Redesigning a minibinder against a fungal phytocyanin domain

The target is a phytocyanin domain-containing protein from Sordariomycetes, and the sequence may be one domain of it: MQMHMGLVAAIAIAAARAAVHKIDVGKGGRTYTPDVVKAEKGDVLEFRFVGGIHDAVTGDMSRPCQPAARKDGAFSSGVFKGSPSTSEVFKVTVDSKDPMMVYCSVGMHCSDGMVMVINPTADSSLDAFKAAAKGKDGKSPGGAFGGQLGSPSV
The starting binder is a 93-residue minibinder: LIELKHASVSILYNKYARAYKKYPELFSDDEYEDYLDIKVTYYRQKTELKKNGQEDPDEEEDDPDKNLSIEELEKKYKDAKKELRKHQRRRAQ

Backbone model:
């Protein structure tokens, strides 16, 4: 009795689930928490406005505290009065792994360092963006775009 | 339930400005700081509308700050926030 064992590789291709990245806005000050996020294409960013008056706007390292050009992946949440008890979240689907600079356009928050970076690189680090933003006038976007309002994920 | 509201800067500013005019003594330190933040944001946006050839809405009534330059406005509210933080530290002790 001789059995020829053919290699039958059952390739289980697990469908990657989109990750949800929760970002508290205004928790304990003029901050995004976390202020660095690593995200994949298809992941969701959830901005939870938990205190103060803030927004979340895609920025540009070369023109800090100004809105990025409206193109693929750009967003603006609109302005929220945050609350710790109940939050409506602004949800953004990540459309690439490219670095995204994010700032708060309210008051002097951006010039004071209220920024975050998604998918940082050596040239687009959080510290580099904070340094570029220092002392710059904030510019408000014209409104909300690039995402949607919804309930917080579980 | 505190309603989190996605709102225009103009709507938020006008709500704070009317409330502050009518009941300034009822503003907490946090509410006053929020008022300063939205006021700077409002006047910055108003200046941008003028630069883009849009007439600003005539929504401000007798606001002595409406004629300040952006730099003067920002300095005024930096100074106000500095005084607010000084007051908060004294009360926290």
């Amino acid at each position: 009795m001789q059995m020829h064992m053919g290699l039958v590789a059952a390739i289980a291709i697990a469908a990657a689930r989109a990750a949800v990245h929760k970002i508290d806005v205004g928790k304990g000050g003029r901050t995004y928490t976390p202020d660095v996020v690593k995200a994949e294409k298809g992941d969701v960013l959830e901005f939870r406005f938990v205190g103060g008056i803030h927004d979340a706007v895609t920025g540009d390292m070369s023109r800090p505290c100004q809105p990025a050009a409206r193109k693929d992946g750009a967003f603006s949440s609109g302005v929220f009065k945050g609350s710790p008890s109940t939050s409506e979240v602004f949800k953004v689907t990540v459309d690439s792994k490219d670095p995204m600079m994010v700032y708060c356009s309210v008051g002097m928050h951006c010039s004071d360092g209220m920024v975050m970076v998604i998918n940082p690189t050596a040239d687009s680090s959080l510290d580099a963006f904070k340094a570029a933003a220092k002392g710059k006038d904030g510019k408000s976007p014209g409104g909300a775009f690039g995402g949607q309002l919804g309930s917080p994920s579980v | 339930l505190i309603e989190l509201k996605h709102a225009s800067v103009s709507i938020l500013y006008n709500k704070y400005a009317r409330a502050y005019k009518k009941y300034p003594e009822l503003f907490s330190d946090d509410e006053y700081e929020d008022y300063l933040d939205i006021k700077v944001t409002y006047y910055r946006q108003k200046t941008e509308l003028k630069k883009n050839g849009q007439e600003d809405p005539d929504e401000e009534e007798d606001d002595p700050d409406k004629n300040l330059s952006i730099e003067e406005l920002e300095k005024k509210y930096k100074d106000a926030k500095k005084e607010l933080r000084k007051h908060q530290r004294r009360r926290a002790q």

The outcomes below come from computed structures and predicted interfaces, not from measurements, and whether any of these designs really binds is unknown.

The site on the target combines an exposed strand, several loops and a short helix. The strand offers Val79, Phe80 and Lys81, with Leu149 nearby. Around it lie the loop residues Arg30, Gly52 and Ile53, the stretch from Ser105 to Met108, the helix residues His109, Ser111 and Asp112, and a loop running from Asp137 to Gly142. The binder brings a short strand near its start, followed by three helices. In the starting model, binder Ala7 pairs with target Val79 through the backbone, helix 1 lies near Ile53, helix 2 runs past Arg30, Gly107 and His109, and helix 3 approaches Met108. Each round makes one or more changes to the current lead, and a variant replaces that lead only if its predicted interface is better.

The first round makes H6R on the strand, I38K on helix 2 and E74H on helix 3. Predicted binding is greatly reduced, and the starting design remains the lead. Before the changes, His6 hydrogen-bonds to the backbone of target Ser77 and packs against Gly78, Phe80 and Leu149, Ile38 sits on Ile53, and Glu74 rests on Met108 close to the like-charged Asp137. The variant has no reliably modelled placement, so its new contacts cannot be read. One likely contributor is the charged lysine replacing a greasy side chain against Ile53, but the three changes cannot be separated.

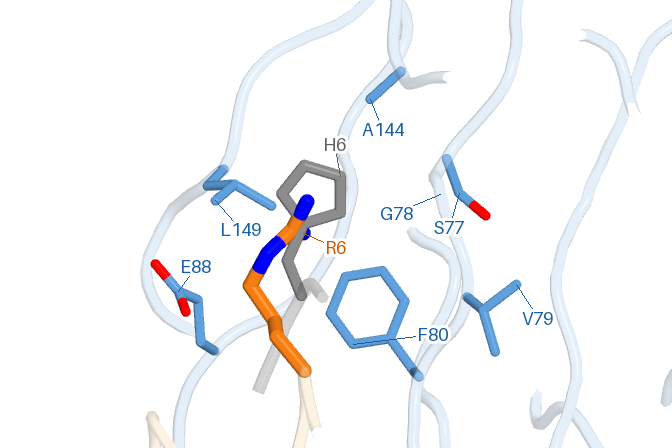
Close-up of H6R, with the old side chain in gray, the new one in orange, and target residues including Ser77, Phe80 and Leu149 in blue. In every panel, a dashed line is a polar contact in that particular model; the description keeps to bonds found in a majority of the models.

Next come K5S and A7G, both on the binder's strand. Predicted binding is essentially unchanged, so the lead stays as it was. Lys5 only grazes Val79, Phe80 and Lys81, whereas Ser5 forms a backbone-to-backbone hydrogen bond with Lys81. Gly7 keeps the backbone bond that Ala7 makes with Val79. Against that gain, His6 no longer packs on Gly78 and Gln45 loses its hydrogen bond to Ser140, which may be why the balance hardly moves.

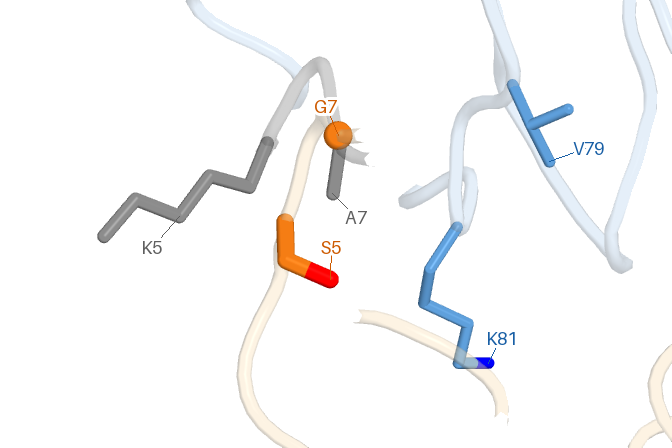
Close-up of K5S and A7G beside target Val79 and Lys81.

The following round tests I2L and A7L. The modelled interface is again neither better nor worse to any clear degree, and the lead is kept. Residue 2 has no lasting target contact with either side chain. At position 7 the backbone bond to Val79 gives way to a glancing contact from Leu7, and the whole binder shifts on the target. The contacts do not explain why the prediction holds steady despite that loss.

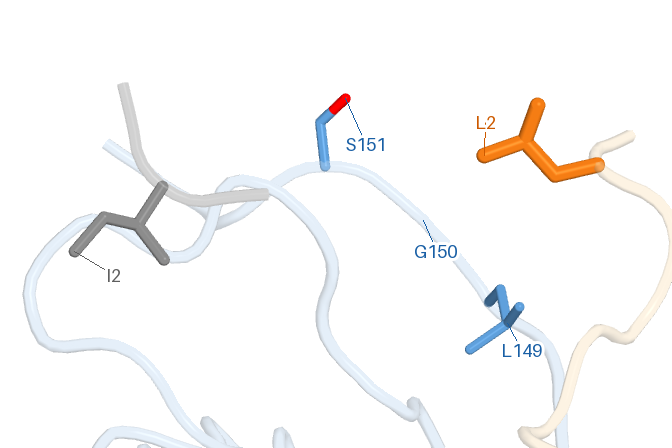
Close-up of I2L, with the old binder laid onto the new pose, near target Leu149, Gly150 and Ser151.

L4K and Y16F are then made together, the first in the loop before the strand and the second on helix 1. The pair is predicted to be neutral, and the lead does not change. Leu4 lightly touches Lys81 and Glu88, and Lys4 touches only Lys81. Phe16 packs on Ile53 and Lys81 just as Tyr16 does. The ring is retained and only the hydroxyl is lost, so the hydroxyl probably matters little here.

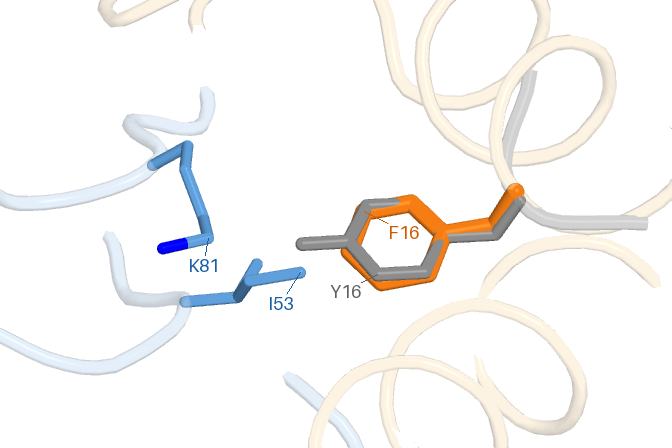
Close-up of Y16F beside target Ile53 and Lys81.

Another round combines K5S and A7G with L12I on helix 1. The predicted effect is positive, and this triple variant becomes the current lead. Ser5 and Gly7 make the same backbone bonds to Lys81 and Val79 as before. Leu12 merely brushes Ile53 and Val79, while Ile12 packs firmly on Val79. Elsewhere, Glu48 gains a salt bridge with Lys139, while Tyr16 loses its packing on Lys81 and Gln45 its bond to Ser140. Since K5S and A7G without L12I left the prediction level, the improvement points towards Ile12, whose branched side chain may fill the space beside Val79 better.

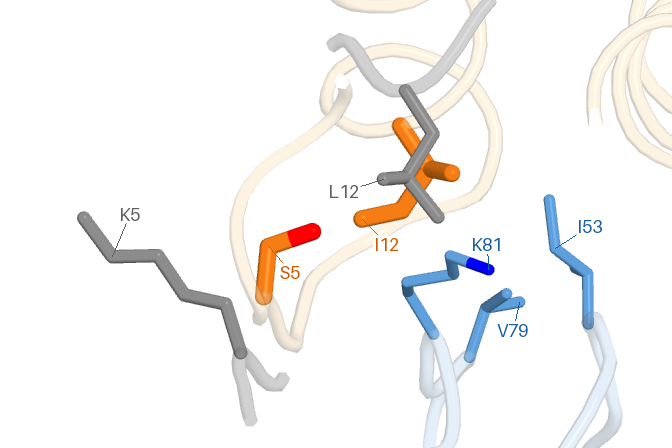
Close-up of K5S and L12I beside target Ile53, Val79 and Lys81.

On that lead, D37Q on helix 2 is paired with E74K on helix 3. The modelled interface improves by a large margin, and both changes are carried forward. Asp37 packs on and hydrogen-bonds to His109. Gln37 keeps those contacts, packs on Gly107 as well, hydrogen-bonds to the backbone of Met108, and forms a backbone-to-backbone bond with Gly107. Lys74 has no steady contact, but Glu74 had been a negative charge close to Asp137. Nearby, Tyr77 now hydrogen-bonds to Asp137, and Lys81 bridges to Asp137 and packs on Met108. The longer, neutral glutamine probably suits this turn, although the round does not separate its share from that of E74K.

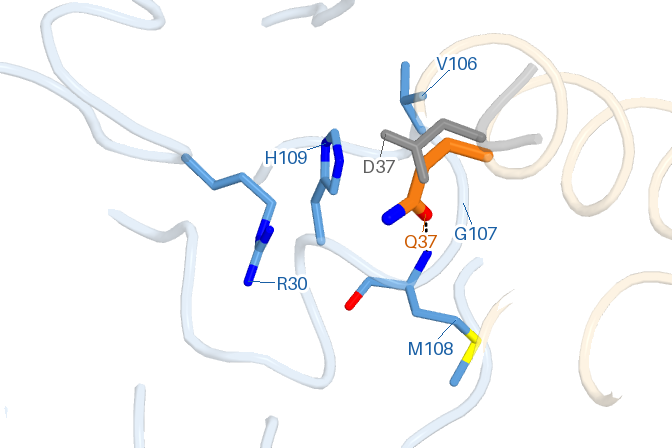
Close-up of D37Q with target Arg30, Val106, Gly107, Met108 and His109.

The next variant carries S8N, Q37R and R85M. Predicted binding falls far below that of the lead, which is retained. Asn8 makes only light contacts around Gly142, much as Ser8 does. Arg37 still reaches His109 but gives up Gly107 and the Met108 backbone, and it lies against Arg30, another positive charge. Met85 loses both the packing on Met108 and the salt bridge with Asp112 that Arg85 provides. Like charges at Arg30 are a plausible part of the problem, but the blame cannot be divided.

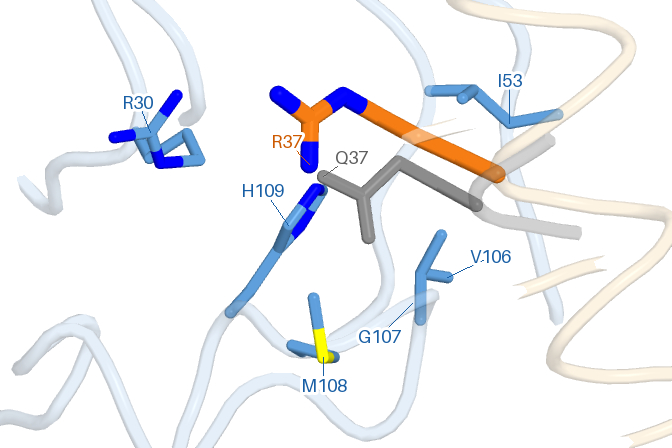
Close-up of Q37R with target Arg30, Ile53, Val106, Gly107, Met108 and His109.

V9L on helix 1 and Q88W near the end of helix 3 come next. Together they are predicted to be strongly deleterious, so the lead stands. Taken alone, the new contacts look attractive: Leu9 packs on Gly142 and bonds to it through the backbone, and Trp88 packs on Met108, where Gln88 had only brushed Arg30 and Asp112. Yet Leu84 and Arg85 both lose their packing on Met108, and Arg85 loses its salt bridge with Asp112. The bulky tryptophan may be displacing its neighbours.

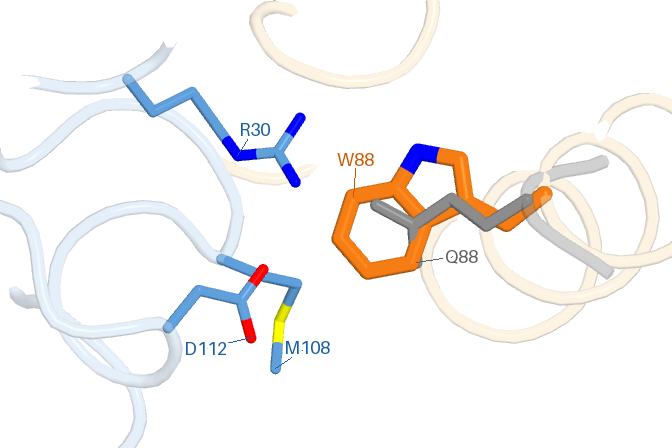
Close-up of Q88W with target Arg30, Met108 and Asp112.

L4H, Y16K and D34F follow, in the first loop, helix 1 and helix 2. The modelled interface deteriorates badly, and the lead is kept. In the lead, Leu4 packs on Gly82, Tyr16 on Ile53, and Asp34 both packs on Ile53 and pairs with Lys81. His4 makes no steady contact, Lys16 sits near the like-charged Lys81, and Phe34 rests on Gly52 instead. Replacing an attraction to Lys81 with a repulsion is a reasonable explanation, though all three changes remove contacts.

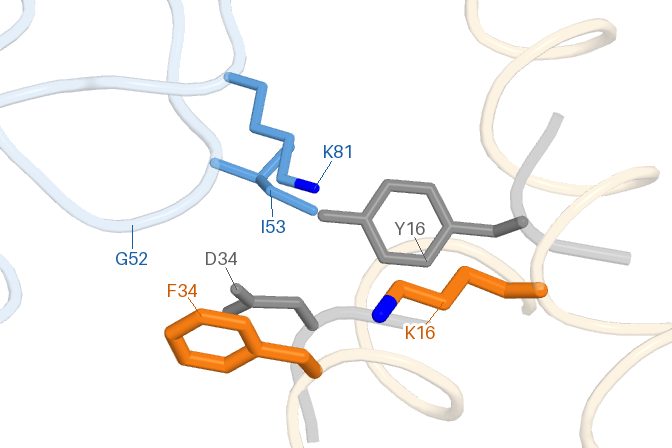
Close-up of D34F and Y16K with target Gly52, Ile53 and Lys81.

In the next round Q37D is joined by T41S, one helical turn further along. Much weaker binding is predicted, and neither change is adopted. Asp37 regains a salt bridge with Arg30 and still contacts His109, but it loses the packing on Gly107 and the bond to the Met108 backbone. Ser41 keeps the hydrogen bond to the Gly107 backbone but not the one to Ser105. Tyr77 and Lys81 also let go of Asp137. The shorter aspartate probably reaches less of the turn, and the added salt bridge does not make up for it.

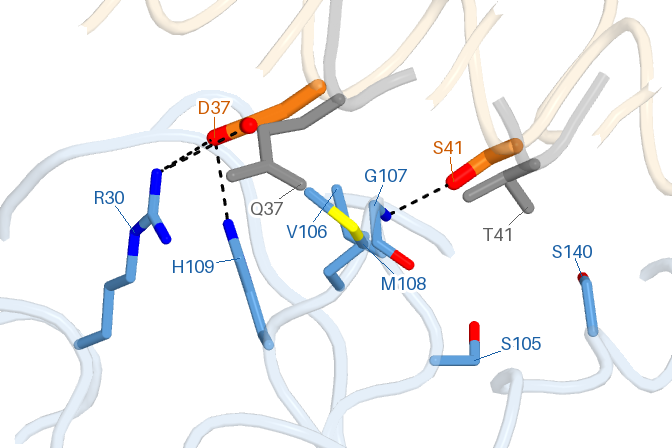
Close-up of Q37D and T41S with target residues including Arg30, Ser105, Gly107, Met108 and His109.

Q37N is then tried with K81A on helix 3. Predicted binding is again sharply reduced, and the lead remains. The positions affected are the glutamine that spans Gly107, Met108 and His109 and the lysine that packs on Met108 and pairs with Asp137. The variant cannot be placed with confidence, so no replacement contacts can be described. Asparagine is neutral like glutamine but shorter, and alanine has no charge to offer Asp137; either loss could contribute.

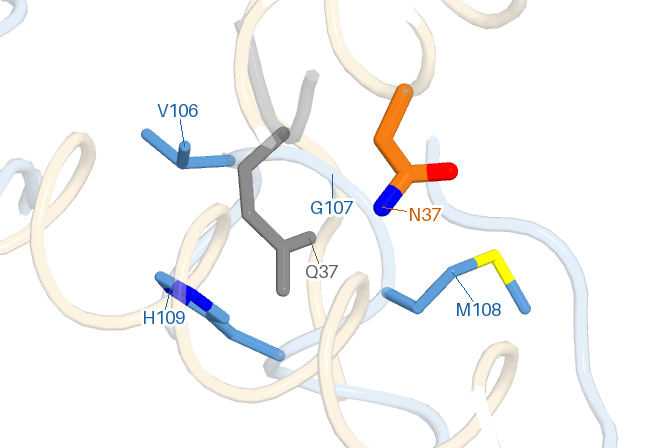
Close-up of Q37N, with the variant laid onto the earlier design's pose, near target Val106, Gly107, Met108 and His109.

V40P on helix 2 and Y77W on helix 3 are made together. The predicted effect is strongly negative, and the lead is not replaced. Val40 packs on Gly107, while Tyr77 packs on Asp137 and hydrogen-bonds to it. No dependable pose emerges for the variant. Proline inside a helix usually disturbs it, which may matter more here than the lost valine contact, but the effect of the tryptophan is not isolated.

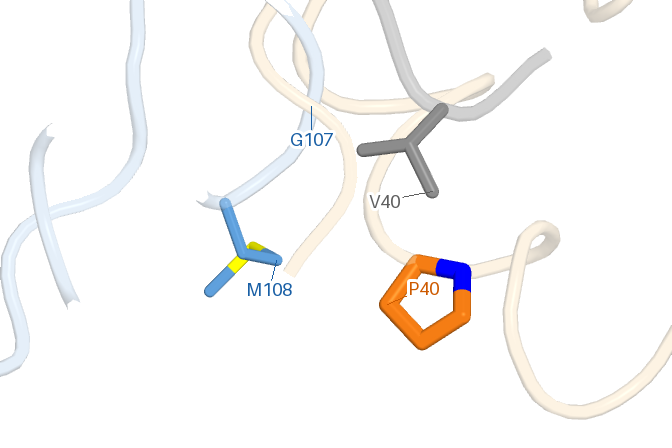
Close-up of V40P, with the variant laid onto the earlier design's pose, near target Gly107 and Met108.

The next pair, K81G and L84Y, lies on the face of helix 3 that meets Met108. Predicted binding drops far below the lead, which is retained. Lys81 packs on Met108 and pairs with Asp137, and Leu84 packs on Met108 too. The model gives no trustworthy position for the variant. Glycine removes the charged side chain altogether and also tends to loosen helices, a likely but unproven cause.

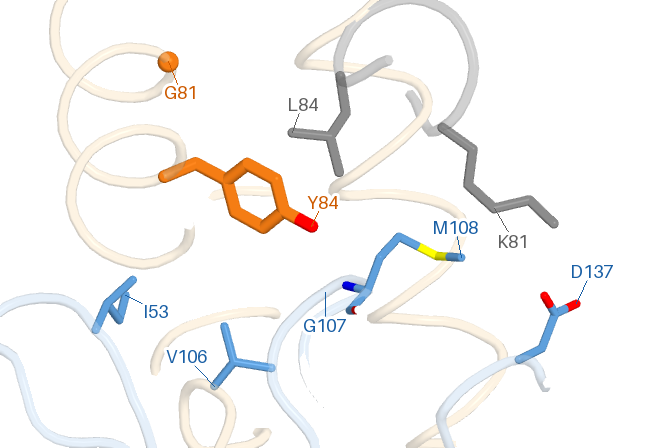
Close-up of K81G and L84Y, with the variant laid onto the earlier design's pose, near target Ile53, Val106, Gly107, Met108 and Asp137.

I2L returns, this time with I12Y and V40S. The combination is predicted to be highly deleterious, and the lead is unchanged. Ile2 only skims Lys81, but Ile12 packs on both Ile53 and Val79, and Val40 packs on Gly107. The new arrangement is too uncertain to interpret. A large tyrosine may not fit where isoleucine does, and serine is a poorer greasy surface than valine; the round cannot rank the two.

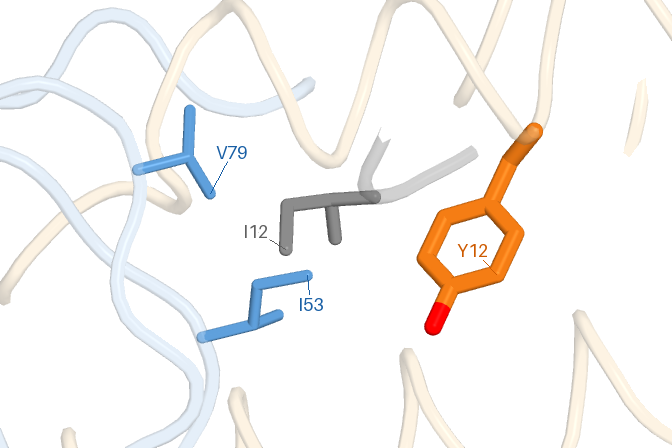
Close-up of I12Y, with the variant laid onto the earlier design's pose, near target Ile53 and Val79.

Q37D comes back with a different partner, E25K, in a binder loop. The modelled interface deteriorates greatly, and the lead holds. Neither Glu25 nor Lys25 steadily touches the target. Asp37 keeps its contacts with His109 but loses everything glutamine makes with Gly107 and Met108, while Tyr77 and Lys81 again lose their bonds to Asp137. With position 25 away from the interface, suspicion falls more heavily on the shorter, charged aspartate.

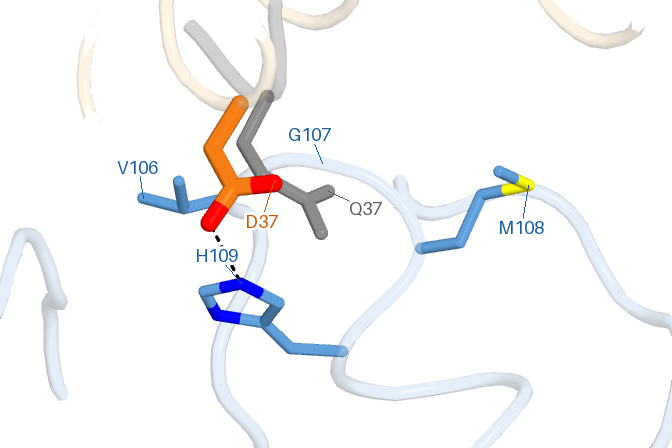
Close-up of Q37D with target Val106, Gly107, Met108 and His109.

I38K and Y77D are the next changes, one on helix 2 and one on helix 3. Predicted binding is reduced by a wide margin, and the lead is kept. Ile38 packs on Ile53 and Val79, and Tyr77 packs on and hydrogen-bonds to Asp137. The variant's pose is unreliable. Both substitutions look poorly matched: a lysine faces a greasy patch, and an aspartate faces another aspartate.

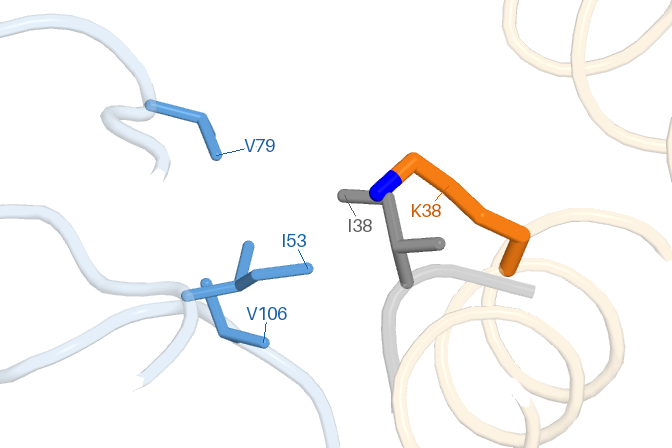
Close-up of I38K with target Ile53, Val79 and Val106.

A further variant joins S5G to Q37D and T41S. Here too the changes are predicted to be strongly deleterious, and none is carried forward. Gly5 preserves the backbone bond to Lys81. Asp37 still holds His109 but not Gly107 or the Met108 backbone, and Ser41 drops its bond to the Ser105 backbone. His6 also loses its bond to Ser77 and its packing on Gly78, and Tyr77 its bond to Asp137. The lost reach of glutamine is again the likeliest reason, since the outcome matches the other rounds with Asp37.

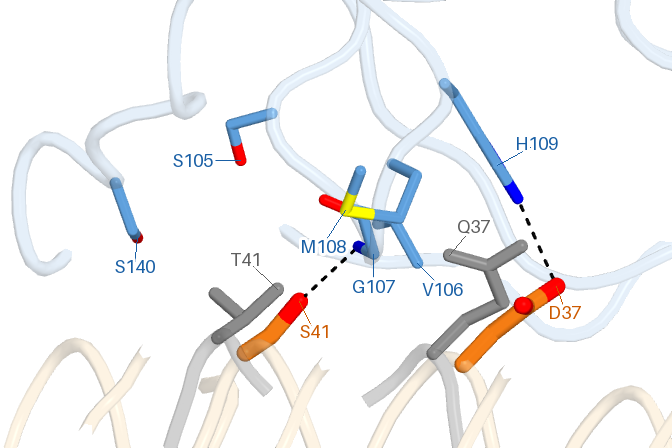
Close-up of Q37D and T41S with target Ser105, Val106, Gly107, Met108, His109 and Ser140.

I2M, E33A and R85K are tested together. Predicted binding is plainly reduced, though less severely than in the rounds just before, and the lead stays. Met2 loses a faint touch on Lys81. Ala33 cannot form the salt bridge that Glu33 makes with Arg30. Lys85 keeps the positive charge of Arg85 but makes neither its packing on Met108 nor its salt bridge with Asp112. The loss of two charge pairs is a fitting explanation, with their shares unknown.

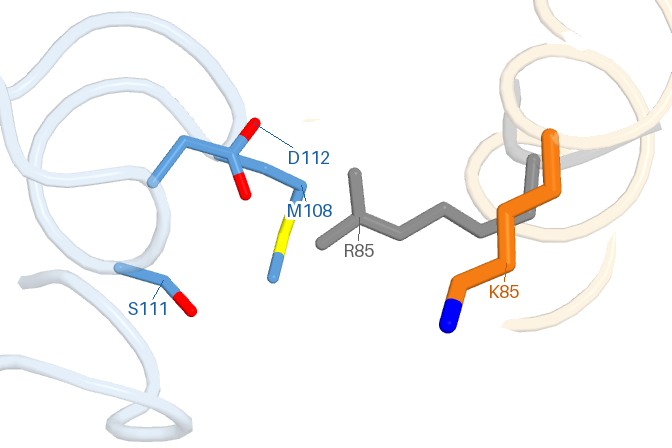
Close-up of R85K with target Met108, Ser111 and Asp112.

The best design overall is therefore the one that combines K5S, A7G, L12I, D37Q and E74K, with a predicted interface far better than that of the start: LIELSHGSVSIIYNKYARAYKKYPELFSDDEYEDYLQIKVTYYRQKTELKKNGQEDPDEEEDDPDKNLSIEELKKKYKDAKKELRKHQRRRAQ

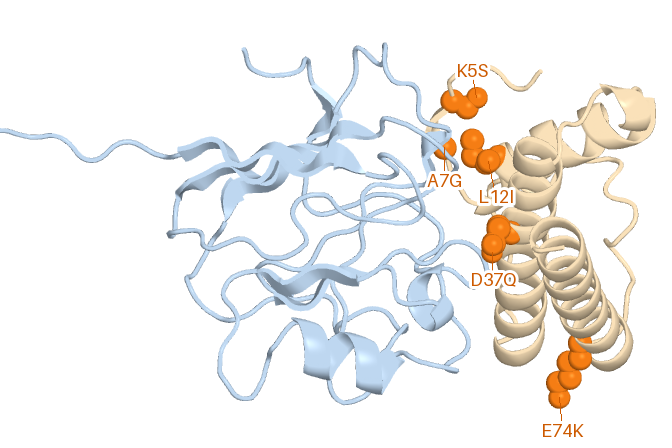
The whole final complex, with the target in pale blue, the binder in pale orange, and the side chains that differ from the start as orange spheres.

Taken together, the predictions favor a binder that treats this site as four linked patches. Along the target strand, positions 5 and 7 work mainly through backbone bonds to Lys81 and Val79, so small residues serve well there, and His6 between them reaches Ser77, Phe80 and Leu149. Over Ile53 and Val79, the binder wants greasy side chains: isoleucine at 12 and 38, and an aromatic ring at 16, where phenylalanine and tyrosine appear interchangeable. Lysine at 16 or 38 appears only in variants predicted to be much worse, always with other changes.

The turn from Ser105 to His109 is the most demanding patch. Position 37 favors glutamine, which is long and neutral. Aspartate there accompanies a large predicted loss with each set of partners tried on the improved lead, and asparagine and arginine also appear only in poor variants. Val40 and Thr41 support the same turn, and proline or serine at 40 is best avoided.

On helix 3, Tyr77 and Lys81 answer the negative charge of Asp137, Leu84 covers Met108, and Arg85 pairs with Asp112, while Glu33 on helix 2 pairs with Arg30. The predictions favor keeping these charges opposite to the target's, and keeping acidic side chains away from Asp137. They also caution against adding bulk near Met108, as with tryptophan at 88, if it costs the contacts already there. Most of these lessons come from changes made together, so they are best taken as well-supported guesses until single changes are tested.